Side-chain swaps in a nanobody against NapD

A valine on a beta strand, with glutamates nearby, marked the site where a nanobody (VHH) was modelled against the NapD protein from Planctomycetaceae.

Target sequence: MNISSMVITLVNDVAENSFVEESLAQIPCVEVGHRHGSKIPIVLEAEDEFDSREWFQRIAQLPGVLKVEVAFVSFEDLNPVTSQEVEPQE

Starting nanobody: EVQLVESGGGLVQPGGSLRLSCAASGFTISYSAMAWFRQAPGKEREGVSGINTFLESTYYADSVKGRFTISSDNAKNTVYLQMNSLRPEDTAVYYCARVNAGRIKELREEDIDYWGKGTLVTVSS

Predicted structure:
């Protein structure tokens, strides 16, 4: 099991970014935190590293998402890794 | 080495208050889901409250809602449980725990990877 704490940064256009939170809430392995301006903290609970990368890419490609930054990653049998930044593809 | 050290337990009269503390070491609580469990004599250990500071989310068992408040101080790497309006049925050993799961909407023992040693709370006249 792979647990990732991430920060979602939204684009500034309100019409473009207005459905991101609803889209995130539809993802069963994602817990959505309290939004702060253009930033939404989430936790992704993936089956493994490959599943985590696949979900990461899908979230980064959601309409209205500017970027996704990984704050922390925890592996079930490994020590936590430090934060990293991944830009969404447009 | 991960360690969880509880403190603040003791004897209190019904209607009283206690504040439990859980000092964590070996990891930062900033990116962990943390919880309090309790075990009353002759009963199974049950989830009481949980917190994920990163998400700013909390969970409370129905039996403690409105009376207990979970909080954290990330600078001190410490989780707290403020217990108000205590009742005799709150008598238990209280355990701090680290949750190895992203969700805290349901506290299950199988999701816990580290336990504290516990602190006894007795609510009695």

Every structure and effect described here came from computational prediction, and none was measured. Residues are numbered sequentially along each chain, without an antibody scheme.

At the start, the binder's Y31 in CDR1 and F54 and L55 in CDR2 lay against the target's strands, while its E56 reached a target loop. CDR3 faced the acidic target residues E31 and E45. Each candidate was made from the incumbent, the best design up to that point.

1. G102->A/R103->S changed the binder's CDR3. The backbone of G102 had hydrogen-bonded to target E45, while R103 had formed a salt bridge with that glutamate and leaned on target E31. Of the two designs, the better predicted binder was the candidate, which became the incumbent. A102 kept the backbone bond and reached target V43, and S103 hydrogen-bonded to target E31. Alanine may have steadied the loop, but neither swap was tested alone.

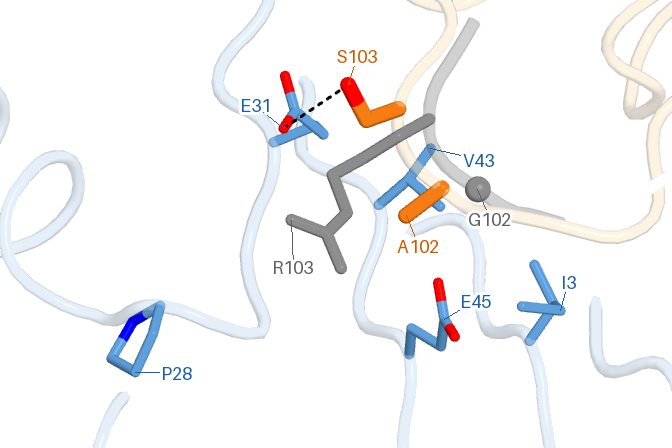
G102->A/R103->S near target E31, V43 and E45, with old side chains gray, new ones orange and target residues blue. These views use one predicted model apiece and draw its polar contacts as dashes; the text follows the consensus of the predictions, so the two can differ.

2. A102->E replaced the alanine that touched target V43 and bonded to target E45. This CDR3 swap weakened predicted binding and was dropped. The glutamate kept those contacts and spread over target C29, V30 and E31, but its charge sat close to target E45. Repulsion probably outweighed the added packing.

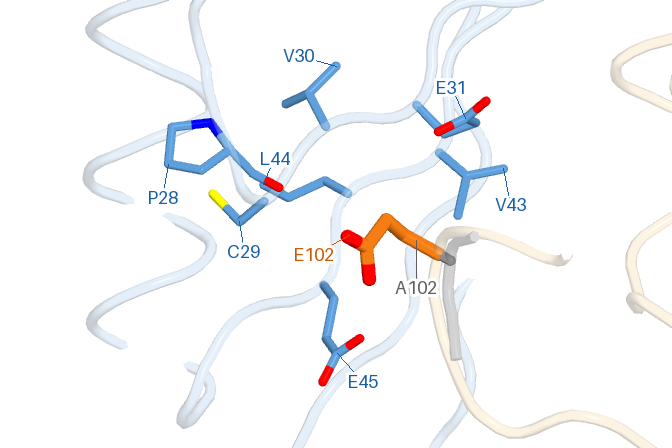
A102->E beside target C29, V30, E31, V43 and E45.

3. N52->R lengthened a CDR2 residue that had only grazed target V43. Predicted binding strength seemed higher than for the incumbent, and the swap was carried forward. R52 rested on target V43, although A102 lost its contact there and S103 lost its hydrogen bond to target E31. Arginine has a long hydrocarbon stem, which plausibly covered the valine better than a short, polar asparagine could.

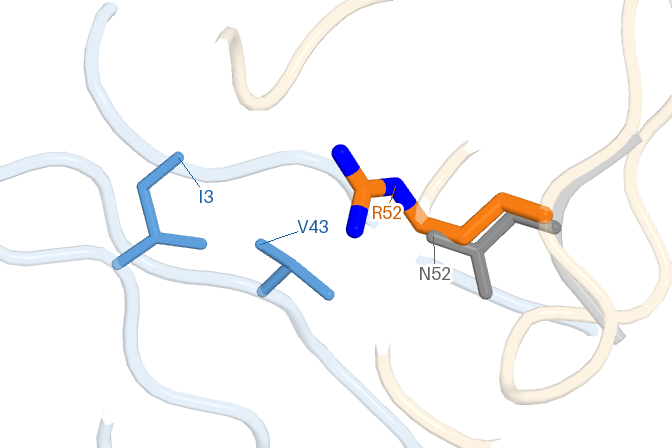
N52->R with target I3 and V43.

4. A101->L/S103->R enlarged two CDR3 residues: A101 had brushed target I3 and E45, and S103 had lain against target E31. Judged against the incumbent, the pair conferred greatly diminished predicted binding and was discarded. The complex could not be modelled reliably, so no contacts explained the loss. Crowding in the loop was one possibility.

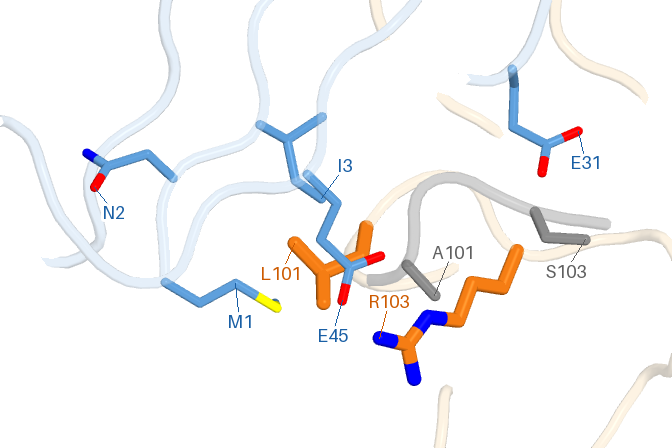
A101->L/S103->R laid onto the incumbent's pose, near target I3, E31 and E45.

5. F54->Q/N100->R replaced the CDR2 ring that covered target S5, M6, P41 and A71, along with a CDR3 asparagine touching target M1. Predicted binding was sharply down versus the incumbent, which stayed. Q54 made only a hydrogen bond to target S5. R100 bonded to the backbone of target M1 and met target I3 and E76, while S103 left target E31. The new polar contacts probably could not repay the loss of the ring's packing, though either swap may have contributed.

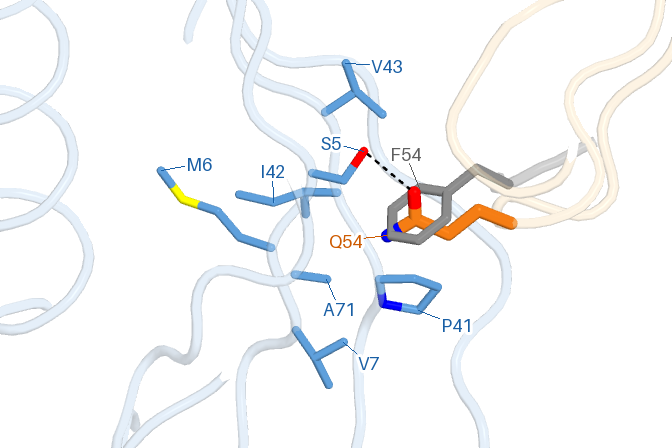
F54->Q among target S5, M6, P41 and A71.

6. Y31->H/S103->R altered the binder's CDR1 tyrosine, which lay on target A71 and F72, and the serine beside target E31. When predicted binding was examined, the result was a large loss relative to the incumbent. No dependable placement emerged. Histidine, smaller and more polar, may have suited that nonpolar patch poorly, but its effect could not be separated from the arginine's.

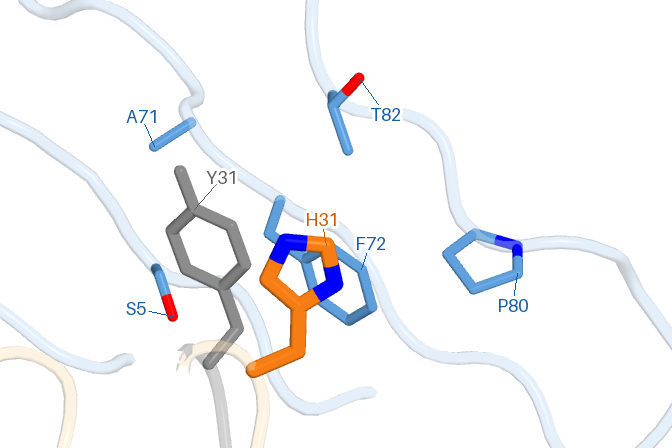
Y31->H overlaid on the incumbent's pose, near target S5, A71 and F72.

7. Y31->F/E56->Y removed the hydroxyl from the ring on target A71 and F72, and replaced the CDR2 glutamate that touched target H34 and hydrogen-bonded to target H36. Between candidate and incumbent, the better predicted binder was by far the incumbent. F31 kept the same partners. Y56 lay against target H34, H36 and P41, with a backbone hydrogen bond to H34, but the bond to H36 was gone and the binder shifted. The bulky new ring may have forced that movement, although the missing hydroxyl could also have mattered.

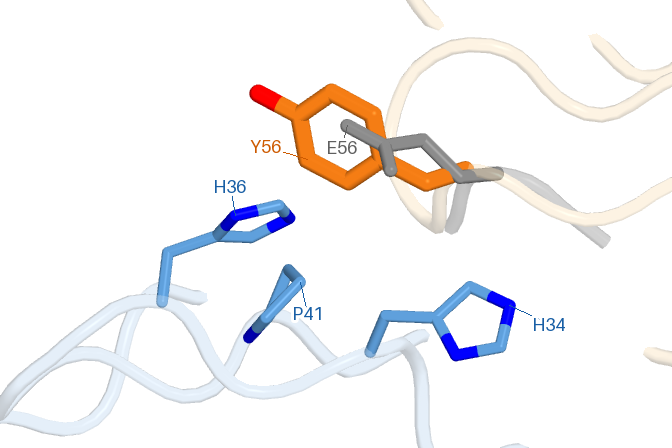
E56->Y with target H34, H36 and P41.

8. F54->Y/L55->V changed adjacent binder residues. F54 had covered target S5, M6, P41 and A71. L55 had nestled among target E31, G33, P41, I42 and V43, its backbone hydrogen-bonded to that of target H34. These CDR2 swaps greatly weakened predicted binding and were dropped. Y54 kept its packing and bonded to the backbone of target M6, but V55 reached only target G33, P41 and I42 and lost the backbone bond. A102 regained target V43, while S103 and the salt-bridging K105 both left target E31. Valine was probably too short, though a cost from the tyrosine could not be excluded.

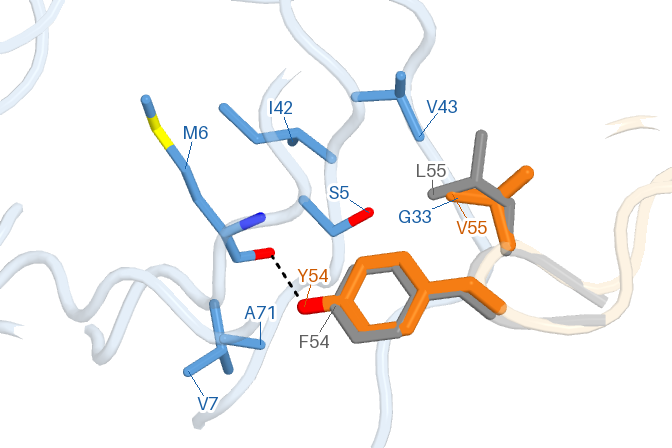
F54->Y/L55->V near target S5, M6, G33, I42 and V43.

9. L55->M/A101->P exchanged the leucine seated between target G33 and V43, and the alanine that skimmed target I3 and E45. Predicted binding strength seemed far lower than for the incumbent, and the binder's position became uncertain. Methionine is more flexible than leucine, and proline restricts the backbone, so either could have disturbed the fit.

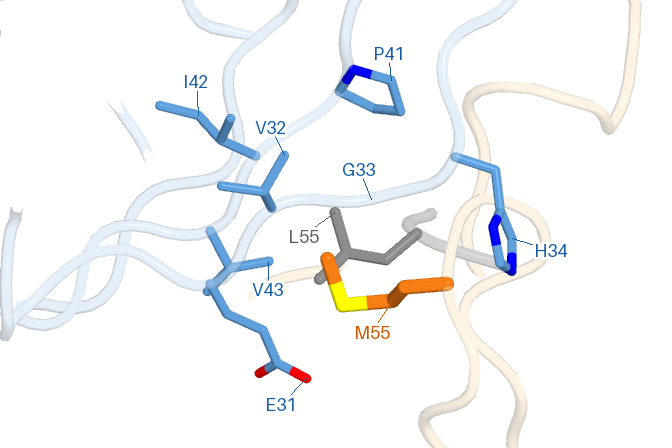
L55->M among target E31, G33, H34, P41, I42 and V43.

10. L55->N, on its own, put an amide where leucine had contacted target E31, G33, P41, I42 and V43. Judged against the incumbent, it conferred much poorer predicted binding, with no trustworthy model of the complex. Asparagine is close to leucine in size and branching, so this single swap suggested that the position depended on nonpolar packing.

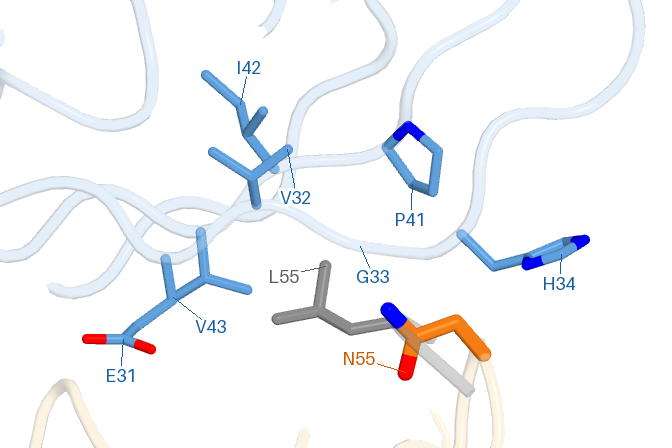
L55->N placed on the incumbent's pose, near target G33, H34, P41, I42 and V43.

11. R52->V/S103->R shortened the binder residue on target V43 and lengthened the one on target E31. Predicted binding was far down versus the incumbent, and no convincing arrangement was found. Valine may have lacked the reach of R52, though the returning R103 could also have been responsible.

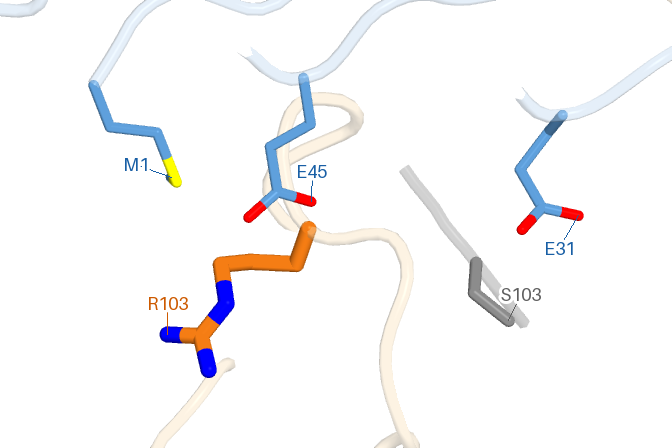
S103->R laid onto the incumbent's pose, with target M1, E31 and E45.

12. R52->N/L55->K restored the original asparagine next to target V43 and replaced the leucine lying on target G33, P41, I42 and V43. For predicted binding, the result was a heavy loss relative to the incumbent, without a reliable structure to inspect. Earlier designs had docked with N52, so the likelier main cause was lysine's charge on a largely nonpolar patch.

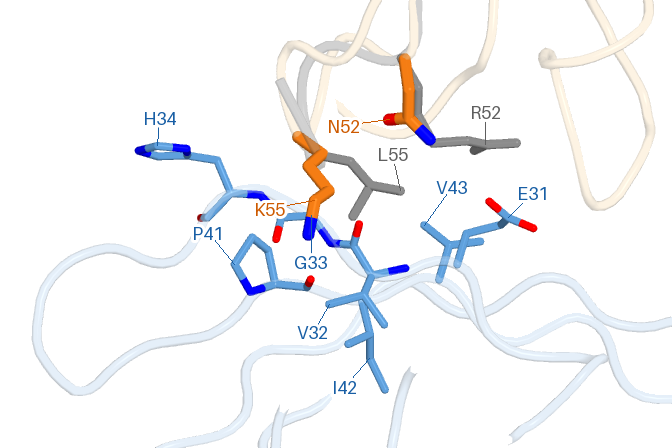
R52->N/L55->K overlaid on the incumbent's pose, near target E31, G33, P41 and V43.

13. E56->G/S103->R removed the side chain that engaged target H34 and H36, and enlarged the serine against target E31. Of the two designs, the incumbent was expected to bind much better. The candidate had no well-defined position on the target. Glycine could not supply the glutamate's side-chain hydrogen bond and may have loosened CDR2, but the arginine again clouded the interpretation.

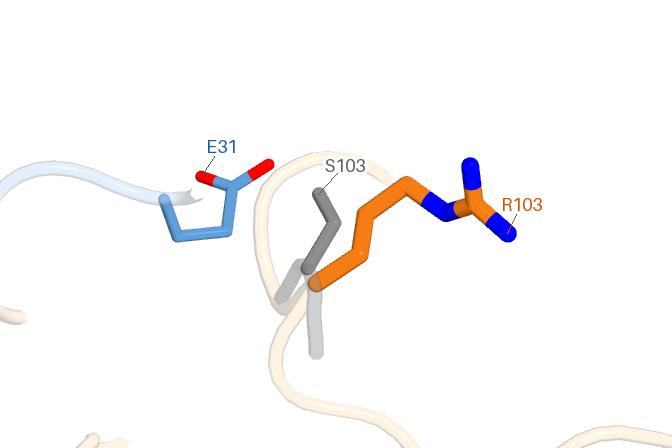
S103->R placed on the incumbent's pose, beside target E31.

14. A102->Y added a ring where the binder's only contact had been a backbone hydrogen bond to target E45. This CDR3 swap weakened predicted binding and was not kept. Y102 preserved the bond and lay across target C29, V30, E31 and E45, while S103 traded its packing against target E31 for a hydrogen bond. The contacts did not explain the loss, although the earlier glutamate also hinted that this position preferred a small residue.

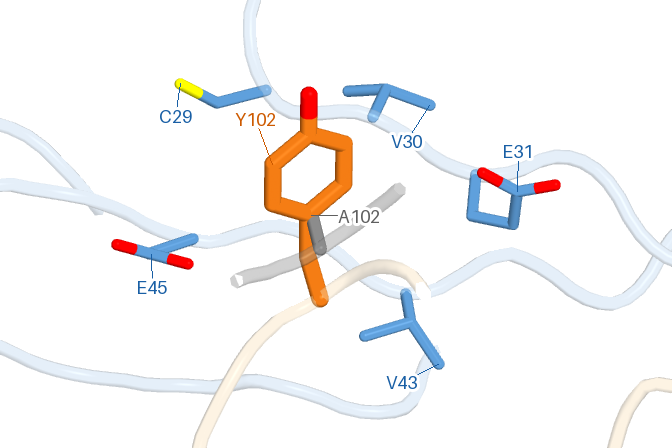
A102->Y with target C29, V30, E31 and E45.

15. L55->S/N100->R replaced the leucine between target G33 and V43, and the asparagine on target M1. Modelled binding strength seemed much lower than for the incumbent, and the complex was too uncertain to read. Small, polar serine probably left the leucine's place unfilled, though R100 was never tested alone.

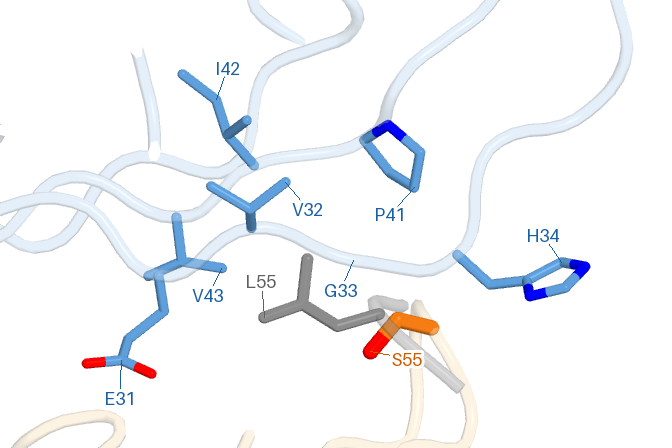
L55->S laid onto the incumbent's pose, among target G33, H34, P41, I42 and V43.

16. F54->H/N100->Y changed the ring over target S5, M6, P41 and A71, together with the CDR3 residue touching target M1. Set against the incumbent, the pair conferred greatly reduced predicted binding, and no reliable docking resulted. Histidine may have been too polar to stand in for phenylalanine, or tyrosine too bulky beside the target's N-terminus.

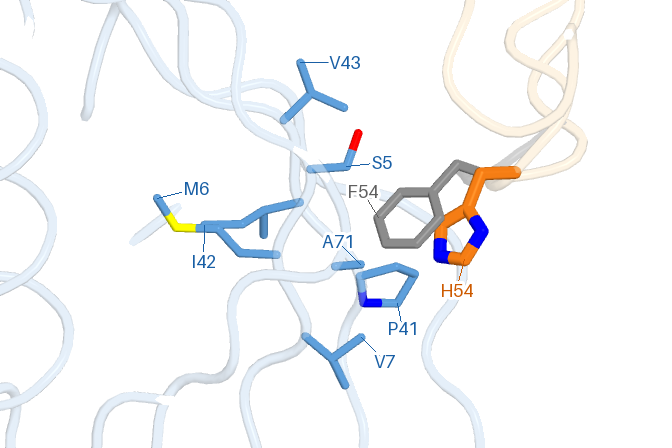
F54->H overlaid on the incumbent's pose, near target S5, M6, V7, P41 and A71.

17. A101->R/Y114->R placed two arginines in CDR3. A101 had scarcely reached target I3 and E45, and Y114 had made no consistent target contact. Predicted binding was up versus the incumbent, and both swaps were carried forward. R101 lay against target E45 and formed a salt bridge with it, and the binder's Y31 gained contact with target S5. R114 found no steady partner. Charge pairing was the likeliest explanation, although the swaps were not separated.

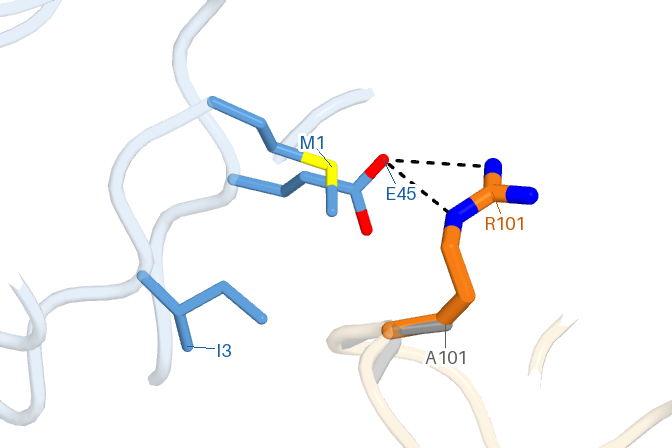
A101->R with target M1, I3 and E45.

18. F54->S/S103->M replaced the ring that spanned target S5, M6, V7, P41 and A71, and the serine on target E31. The result for predicted binding was a large loss relative to the incumbent, and the binder could not be placed with confidence. Losing the broad aromatic surface was a plausible cause, with methionine's share unknown.

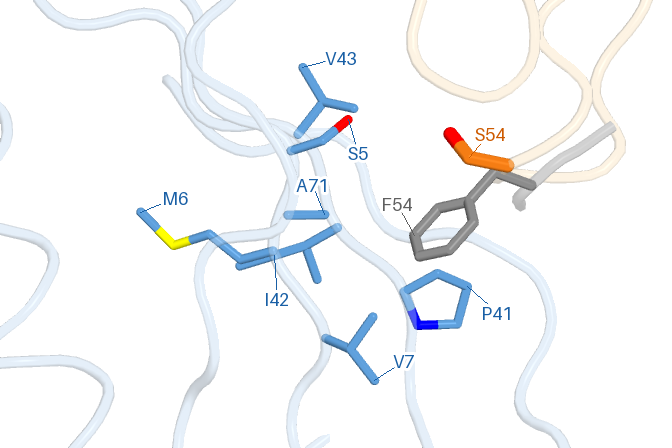
F54->S placed on the incumbent's pose, among target S5, M6, V7, P41 and A71.

The best design overall was candidate 17, carrying N52->R/A101->R/G102->A/R103->S/Y114->R. It was predicted to bind far better than the starting nanobody, and its interface was modelled with confidence.

Final nanobody: EVQLVESGGGLVQPGGSLRLSCAASGFTISYSAMAWFRQAPGKEREGVSGIRTFLESTYYADSVKGRFTISSDNAKNTVYLQMNSLRPEDTAVYYCARVNRASIKELREEDIDRWGKGTLVTVSS

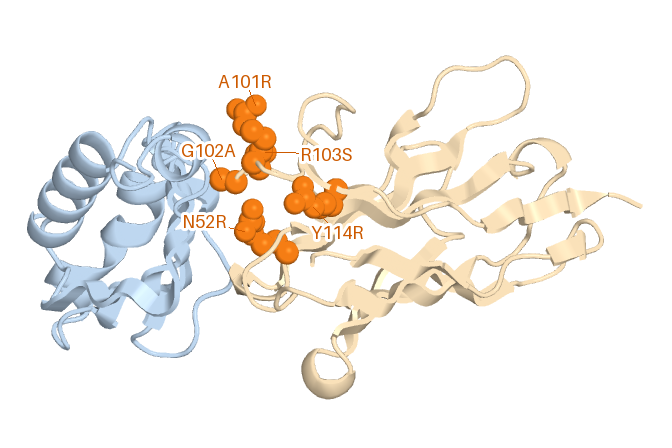
The final complex, with the target pale blue, the binder pale orange and side chains that differ from the start as orange spheres.

The predictions favored an interface centred on the binder's CDR2. L55 sat among target E31, V32, G33, P41, I42 and V43 and paired its backbone with target H34, while F54 laid a nonpolar ring over target S5, M6, V7, P41 and A71. Every candidate that changed either fared far worse, although only L55 was tested alone. Around them, the favored binder had a long arginine at 52 to reach target V43, a tyrosine at 31 on target A71 and F72, and a glutamate at 56 to hydrogen-bond with target H36.

In CDR3, the predictions favored a positive charge at 101 to pair with target E45, followed by small residues, alanine at 102 and serine at 103. R114 came along without a visible role. They disfavored polar or shorter replacements for L55, loss of the phenylalanine at 54, and acidic or bulky residues at 102, even when these added contacts. Restoring arginine at 103 also looked unfavorable, though it always came with another swap.